Designing a minibinder for a Magnaporthales hypersensitive response-inducing protein

An aspartate at the very end of the target chain marks this binding site, just beyond a strand of threonines and hydrophobic residues. The target is the hypersensitive response-inducing protein from Magnaporthales, and the binder is a 66-residue minibinder. All structures and binding effects here come from computational predictions of the complex, not from measurements.

Target sequence: MKFVAPATLLLSTAAAMAIEPRQAPDNVFVTVTNLQCQPHGTTCFYTFEVRSSPGSAPLVCSARAQAAGTIPSLPNEPCADPNAVFSFERQGAGKPASFDITWTSDWARGVQKVHGSHVFSSADFKTDNLGTQSYVGAKEFTISGLTTTLVIRD

Starting binder: QAPSFRMSRRKGELVYETTPMTAAQARRKVRRYRRVLARGGDERERRVARRKLRGLYLLYPDVLAQ

Computed backbone of the complex, before any changes:
């Protein structure tokens, strides 16, 4: 006697598509809650809490990377909302690093992207006696001058 | 970061890029392109002005609706 598995029905919920693009915020407020390598370990942690206003619920952008001691560059990773992706980029020893975040939204006639960037100085990072790097800069920073790209399909 | 509003055309797509503008800056650009339409510029000038206005109203709806 053979069991016939029921056909898997792929339920596709069409997300309501905005008729007009969303207006980008003037400022984005970022809290660095974790940015460090594990002492005596091979994992580094990235956690940023991102807000469009000081009182709003945060968007959590977090990731892990395998590296010993030095916080590596992190290519685009999804935030808790997958329409937002973030990255952390290093330029090398003694050079600045950056946090970048991009929101992508579909709307009825195309795509909207909003992009923001923050530059960390090399002084924002400290390496301890074991060679383990951690972030020691400002716990909170503001991204302004957000760029908006609006693509309209003809 | 200087305020900007730029339009370009890619294959099958119209692309607007902006950094934040004040309400006064956005309204000034709307007046500029409305003036082009009112004066009856050539067809190409009018088409560009209409496309610029479309992008401004899409990106600044709350400011320009007042």

In the starting model, the binder's second strand pairs with the target's last strand, and its second helix packs against target Leu150 and Ile152. Binder Arg9 forms a salt bridge with the target's terminal Asp154. Each candidate carries replacements in the binder and is compared with the parent sequence, meaning the best design so far.

1. What does p.Thr18Val do in the binder's second strand? It is predicted to diminish binding, and the parent sequence stays. Thr18 forms a backbone hydrogen bond with target Thr148, whereas the candidate has no reliable docked position. Valine has a similar shape and the same backbone groups, so the lost hydroxyl may matter.

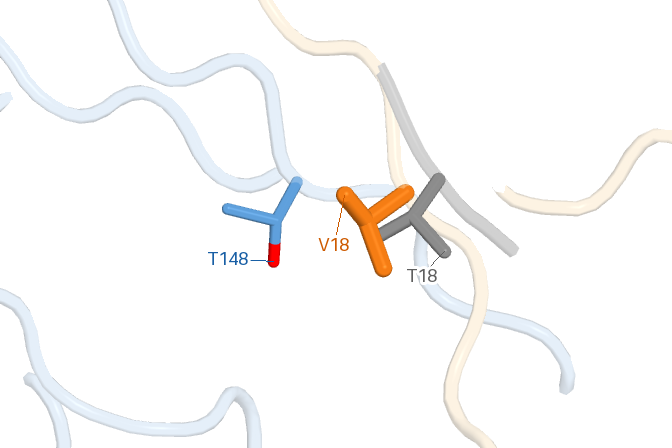
The p.Thr18Val replacement beside target Thr148, with the old side chain gray, the new one orange and target residues blue. Here and below, any dashes link polar atoms that lie close in one sampled model; the description keeps to bonds found in a majority of the models.

2. How does p.Val15Ala, in the same strand, fare? Predicted binding is much weaker, so it is dropped. Val15 rests against target Val151, and with alanine the complex cannot be modelled with confidence. Alanine offers less hydrophobic surface and favors strands less, either of which could loosen the pairing.

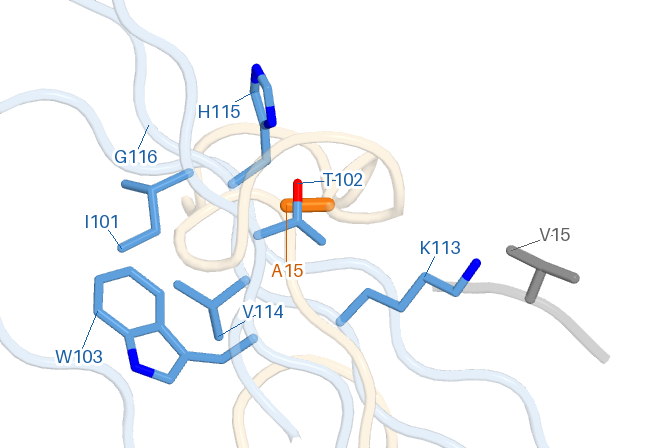
The p.Val15Ala variant overlaid on the earlier pose, with target residues including Trp103, Val114 and His115.

3. What follows from p.Arg54Asp with p.Leu58Thr in the second helix? The candidate scores below the parent sequence and is set aside. Arg54 packs against target Ile152 but lies near the like charge of target Arg109. Aspartate turns that repulsion into a salt bridge while giving up the packing. Thr58 keeps leucine's contacts with target Pro21, Trp107 and Leu150. The new charge pair does not ensure a net gain, though neither replacement can be blamed individually.

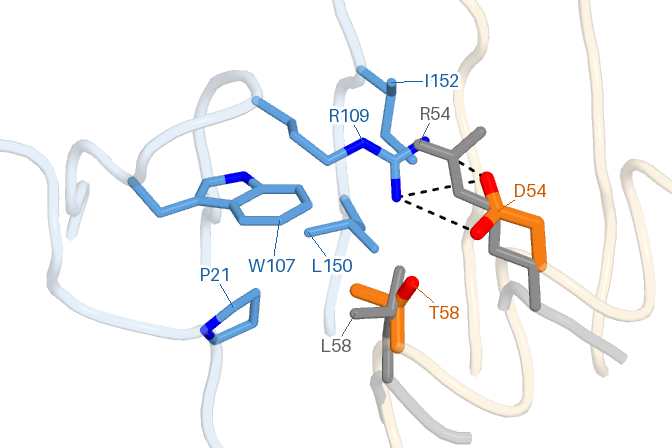
The p.Arg54Asp and p.Leu58Thr replacements with target Pro21, Trp107, Arg109, Leu150 and Ile152.

4. And p.Val15Tyr in the strand, together with p.Leu59Ser in the second helix? The modelled interaction gets much weaker, and the pair is discarded. Binder Val15 and Leu59 cover target Val151 and Leu150, respectively, but the candidate finds no convincing placement. Tyrosine may be too bulky, or serine too small and polar for a hydrophobic patch.

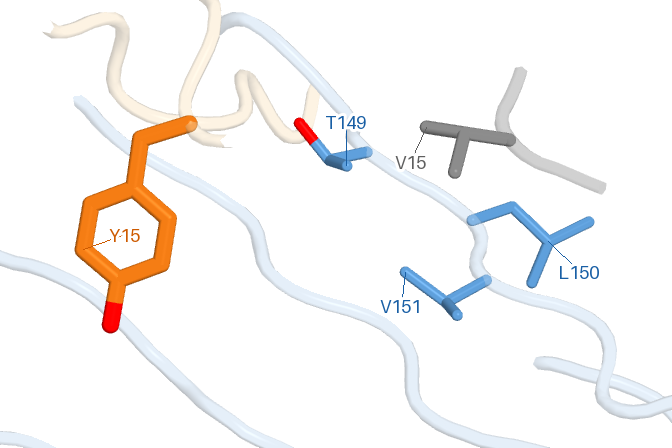
The p.Val15Tyr replacement overlaid on the earlier pose, near target Thr149, Leu150 and Val151.

5. What is the effect of p.Arg51Asp in the second helix? It is predicted to boost binding, and this candidate becomes the parent sequence. Neither side chain touches the target consistently, so contacts do not explain the gain. One possibility is that aspartate eases charge repulsion in this arginine-rich helix.

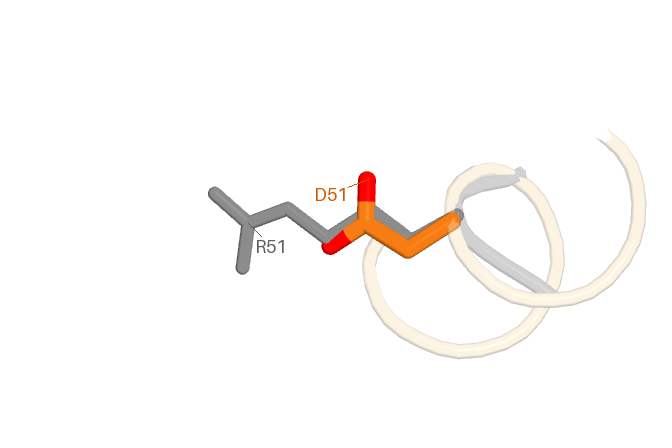
The p.Arg51Asp replacement, with the old binder overlaid on the new pose and no target residue close enough to draw.

6. Where do p.Gln1Leu at the amino terminus and p.Glu17Arg in the second strand lead? Predicted binding is essentially unchanged, and the parent sequence is retained. Binder position 1 has no lasting target contact either way. Glu17 grazes target Thr148 and Thr149, and arginine merely adds a light touch on target Thr147. Such glancing contact with uncharged residues may explain why reversing the charge is tolerated.

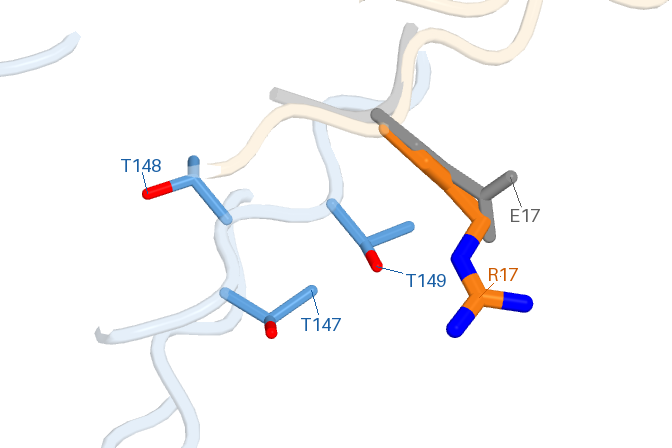
The p.Glu17Arg replacement beside target Thr147, Thr148 and Thr149.

7. What happens when the strand takes p.Leu14Tyr and p.Tyr16Leu? The swap is computed to be highly unfavorable and is not kept. Leu14 hydrogen-bonds through its backbone to target Ile152, while Tyr16 does so to target Leu150 and packs against both residues. No dependable complex emerges after the swap, suggesting that the placement of the ring matters even when composition is unchanged.

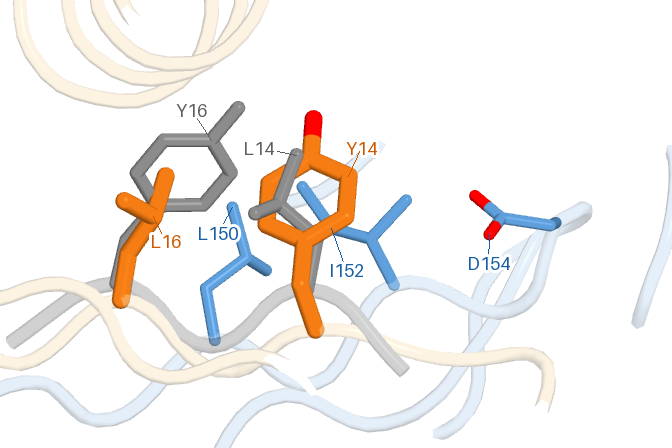
The p.Leu14Tyr and p.Tyr16Leu replacements with target Leu150, Ile152 and Asp154.

8. How about p.Tyr16Lys with p.Leu64Glu in the third helix? This candidate scores far below the parent sequence and is rejected. Its docking is uncertain. Binder Leu64 has no regular target contact to lose, whereas Tyr16 covers target Leu150 and Ile152, a poor setting for a charge. Lysine is the likelier cause, although glutamate could disturb the binder's fold.

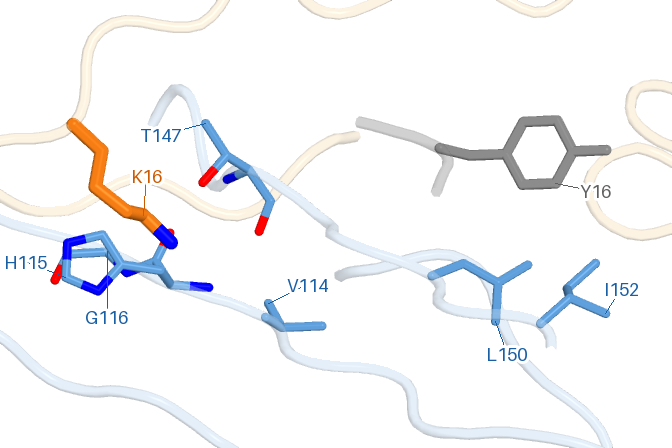
The p.Tyr16Lys replacement overlaid on the earlier pose, with target residues including Thr147, Leu150 and Ile152.

9. What does p.Gly12Glu bring to the loop before the second strand? Predicted binding is far weaker, so glycine stays. Gly12 makes a backbone hydrogen bond with target Asp154, and the candidate lacks a trustworthy bound arrangement. The turn may need glycine's flexibility, and glutamate might also repel the target's acidic end.

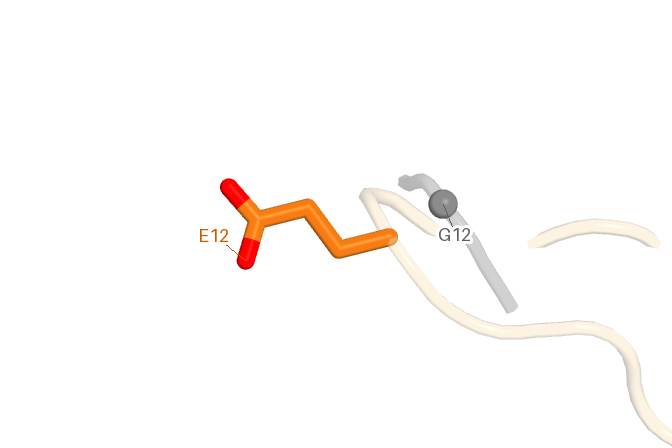
The p.Gly12Glu replacement, with no target residue close enough to draw.

10. What comes of p.Gly12Ala alongside p.Glu13Pro? The pair is predicted to diminish binding sharply and goes no further. Gly12 bonds to target Asp154 and Glu13 packs on target Val151, but the candidate cannot be positioned reliably. Alanine may restrict the turn, while proline, which has no backbone amide hydrogen, may distort the start of the strand.

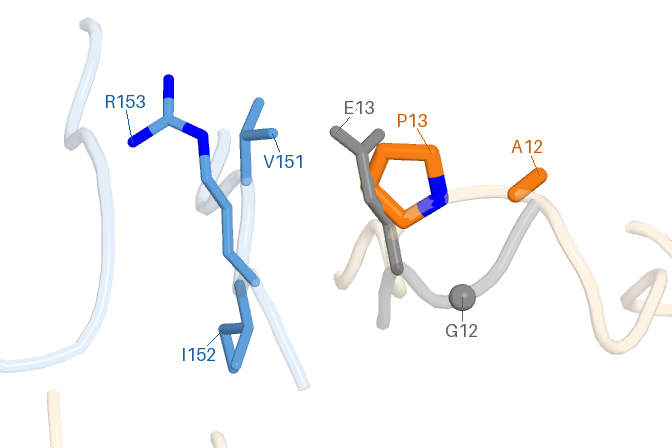
The p.Gly12Ala and p.Glu13Pro replacements near target Val151, Ile152 and Arg153.

11. What is the result of p.Leu58Ala in the second helix? The modelled interaction gets stronger, and the replacement joins p.Arg51Asp in the parent sequence. Leucine packs against target Pro21, Trp107, Leu150 and Ile152. Alanine only brushes target Pro21, Arg22, Leu150 and Ile152. Lighter contact does not itself explain a gain, but a small, helix-favoring residue may let the neighboring surfaces settle together.

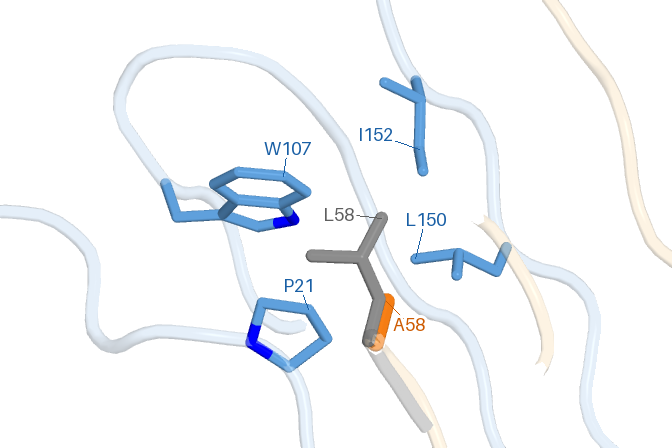
The p.Leu58Ala replacement with target Pro21, Trp107, Leu150 and Ile152.

12. How does p.Asp62Glu in the third helix compare? It scores below the parent sequence, which therefore stands. The charge is preserved and neither residue maintains contact with the target, so the interface offers no explanation.

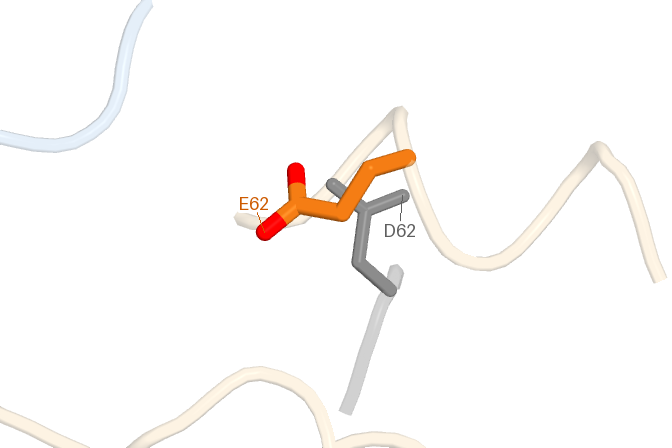
The p.Asp62Glu replacement, with no target residue near enough to show.

13. What does p.Gly55Leu do in the second helix? It is computed to be strongly unfavorable and is left behind. Glycine just touches target Leu150, whereas leucine packs against it and target Trp107. Salt bridges appear from binder Glu13 to target Arg153 and from binder Asp51 to target Arg109. However, binder Arg9 and Gly12 lose their bonds to target Asp154, and binder Tyr16 stops packing on target Leu150. The added bulk seems to shift the binder out of its seat.

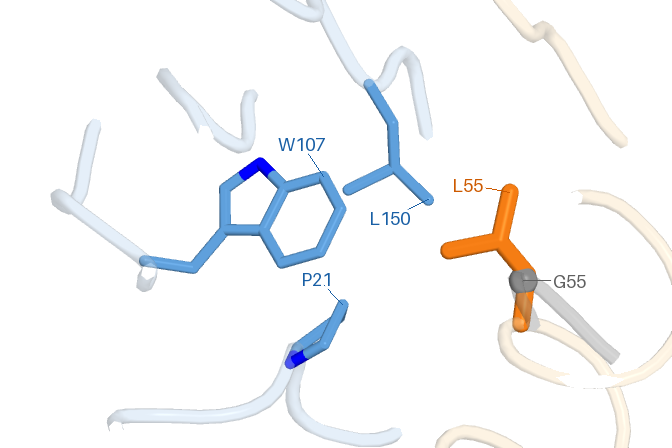
The p.Gly55Leu replacement near target Pro21, Trp107 and Leu150, with the old binder overlaid on the new pose.

14. And p.Arg10Tyr in the first strand, combined with p.Tyr16Ile? Predicted binding is much weaker, and neither is adopted. Position 10 loses its faint contact with target Val151. Ile16 keeps the backbone bond to target Leu150 but not tyrosine's packing on target Leu150 and Ile152. Binder Glu13 gains a salt bridge to target Arg153 and binder Leu14 packs on target Ile152, yet binder Gly12 loses its hydrogen bond, and binder Val15 and Arg54 their packing. Backbone pairing at position 16 may be insufficient without the ring, though its replacement is never tested alone.

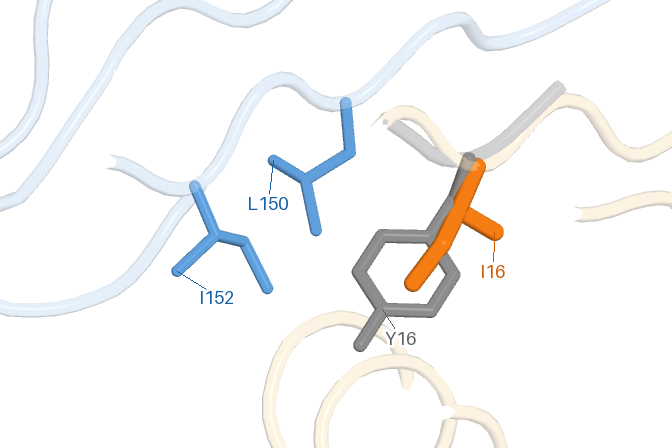
The p.Tyr16Ile replacement beside target Leu150 and Ile152.

15. What follows from p.Glu13Gln with p.Leu14Val in the second strand? The modelled interaction gets weaker, so the parent sequence remains. Glu13 now lies against target Val151 and Arg153, but glutamine keeps only the former contact. Val14 preserves the backbone bond to target Ile152, and binder Glu17 gains packing on target Thr149. Losing a negative charge beside arginine may contribute, as may shortening Leu14.

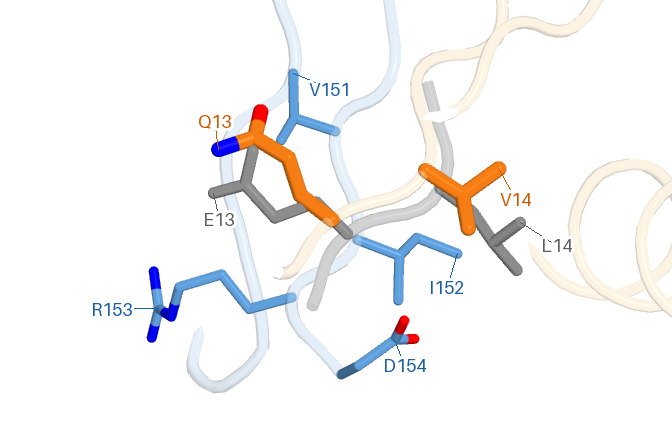
The p.Glu13Gln and p.Leu14Val replacements with target Val151, Ile152, Arg153 and Asp154.

16. How does p.Glu13Ile perform? It scores far below the parent sequence and is passed over. Glutamate's packing on target Val151 and Arg153 gives way to marginal contact with target Val151 and Ile152, and binder Leu59 loses a backbone hydrogen bond to target Gln23. A long, acidic side chain appears to suit this spot better than a branched hydrophobic one.

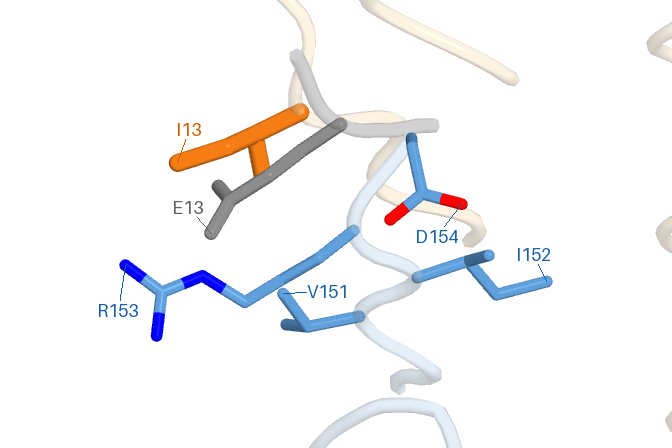
The p.Glu13Ile replacement with target Val151, Ile152, Arg153 and Asp154.

17. What do p.Ala26Ile in the first helix and p.Gly40Ser in the following loop do? Together they are predicted to boost binding, and both are carried forward. Neither position has steady target contact before or after, and the bond from binder Leu59 to target Gln23 disappears. Contacts leave the gain unexplained, though either replacement might steady the binder's fold.

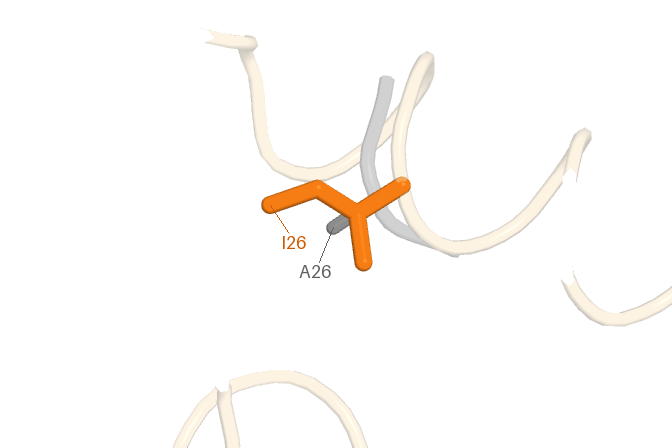
The p.Ala26Ile replacement, with no target residue close enough to draw.

The best design overall carries p.Ala26Ile, p.Gly40Ser, p.Arg51Asp and p.Leu58Ala. Its interface is modelled with confidence, and its predicted binding is much stronger than that of the starting binder.

Final binder: QAPSFRMSRRKGELVYETTPMTAAQIRRKVRRYRRVLARSGDERERRVARDKLRGLYALYPDVLAQ

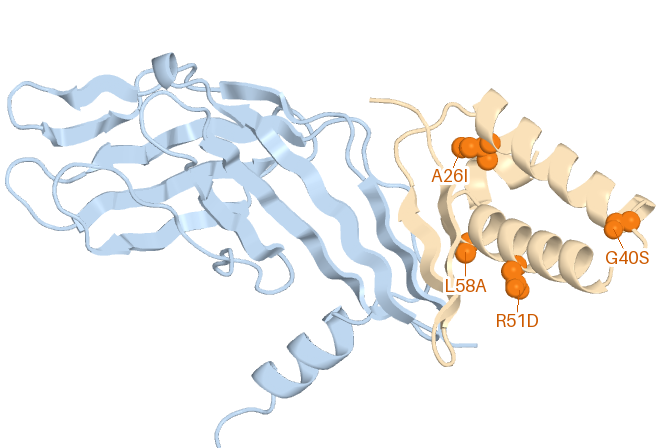
The final complex, with the target pale blue, the binder pale orange and side chains that differ from the start as orange spheres.

For this target, the predictions favor a strand whose backbone pairs binder positions 12, 14, 16 and 18 with target Asp154, Ile152, Leu150 and Thr148. They favor glycine at 12, acidic glutamate at 13 beside target Arg153, valine at 15 against target Val151, and threonine at 18. Evidence from paired replacements also supports keeping leucine at 14, and tyrosine at 16 and leucine at 59 over target Leu150. In the final model, binder Arg9 and Arg54 form salt bridges with target Asp154, while binder Pro20 packs on target Gly145 and Leu146, and binder Tyr60 on target Gln23.

On the second helix, the predictions favor small residues at 55 and 58 and aspartate at 51. They argue against crowding that helix face, altering the glycine turn, or accepting a new salt bridge at the cost of the packing and hydrogen bonds along the target's last strand.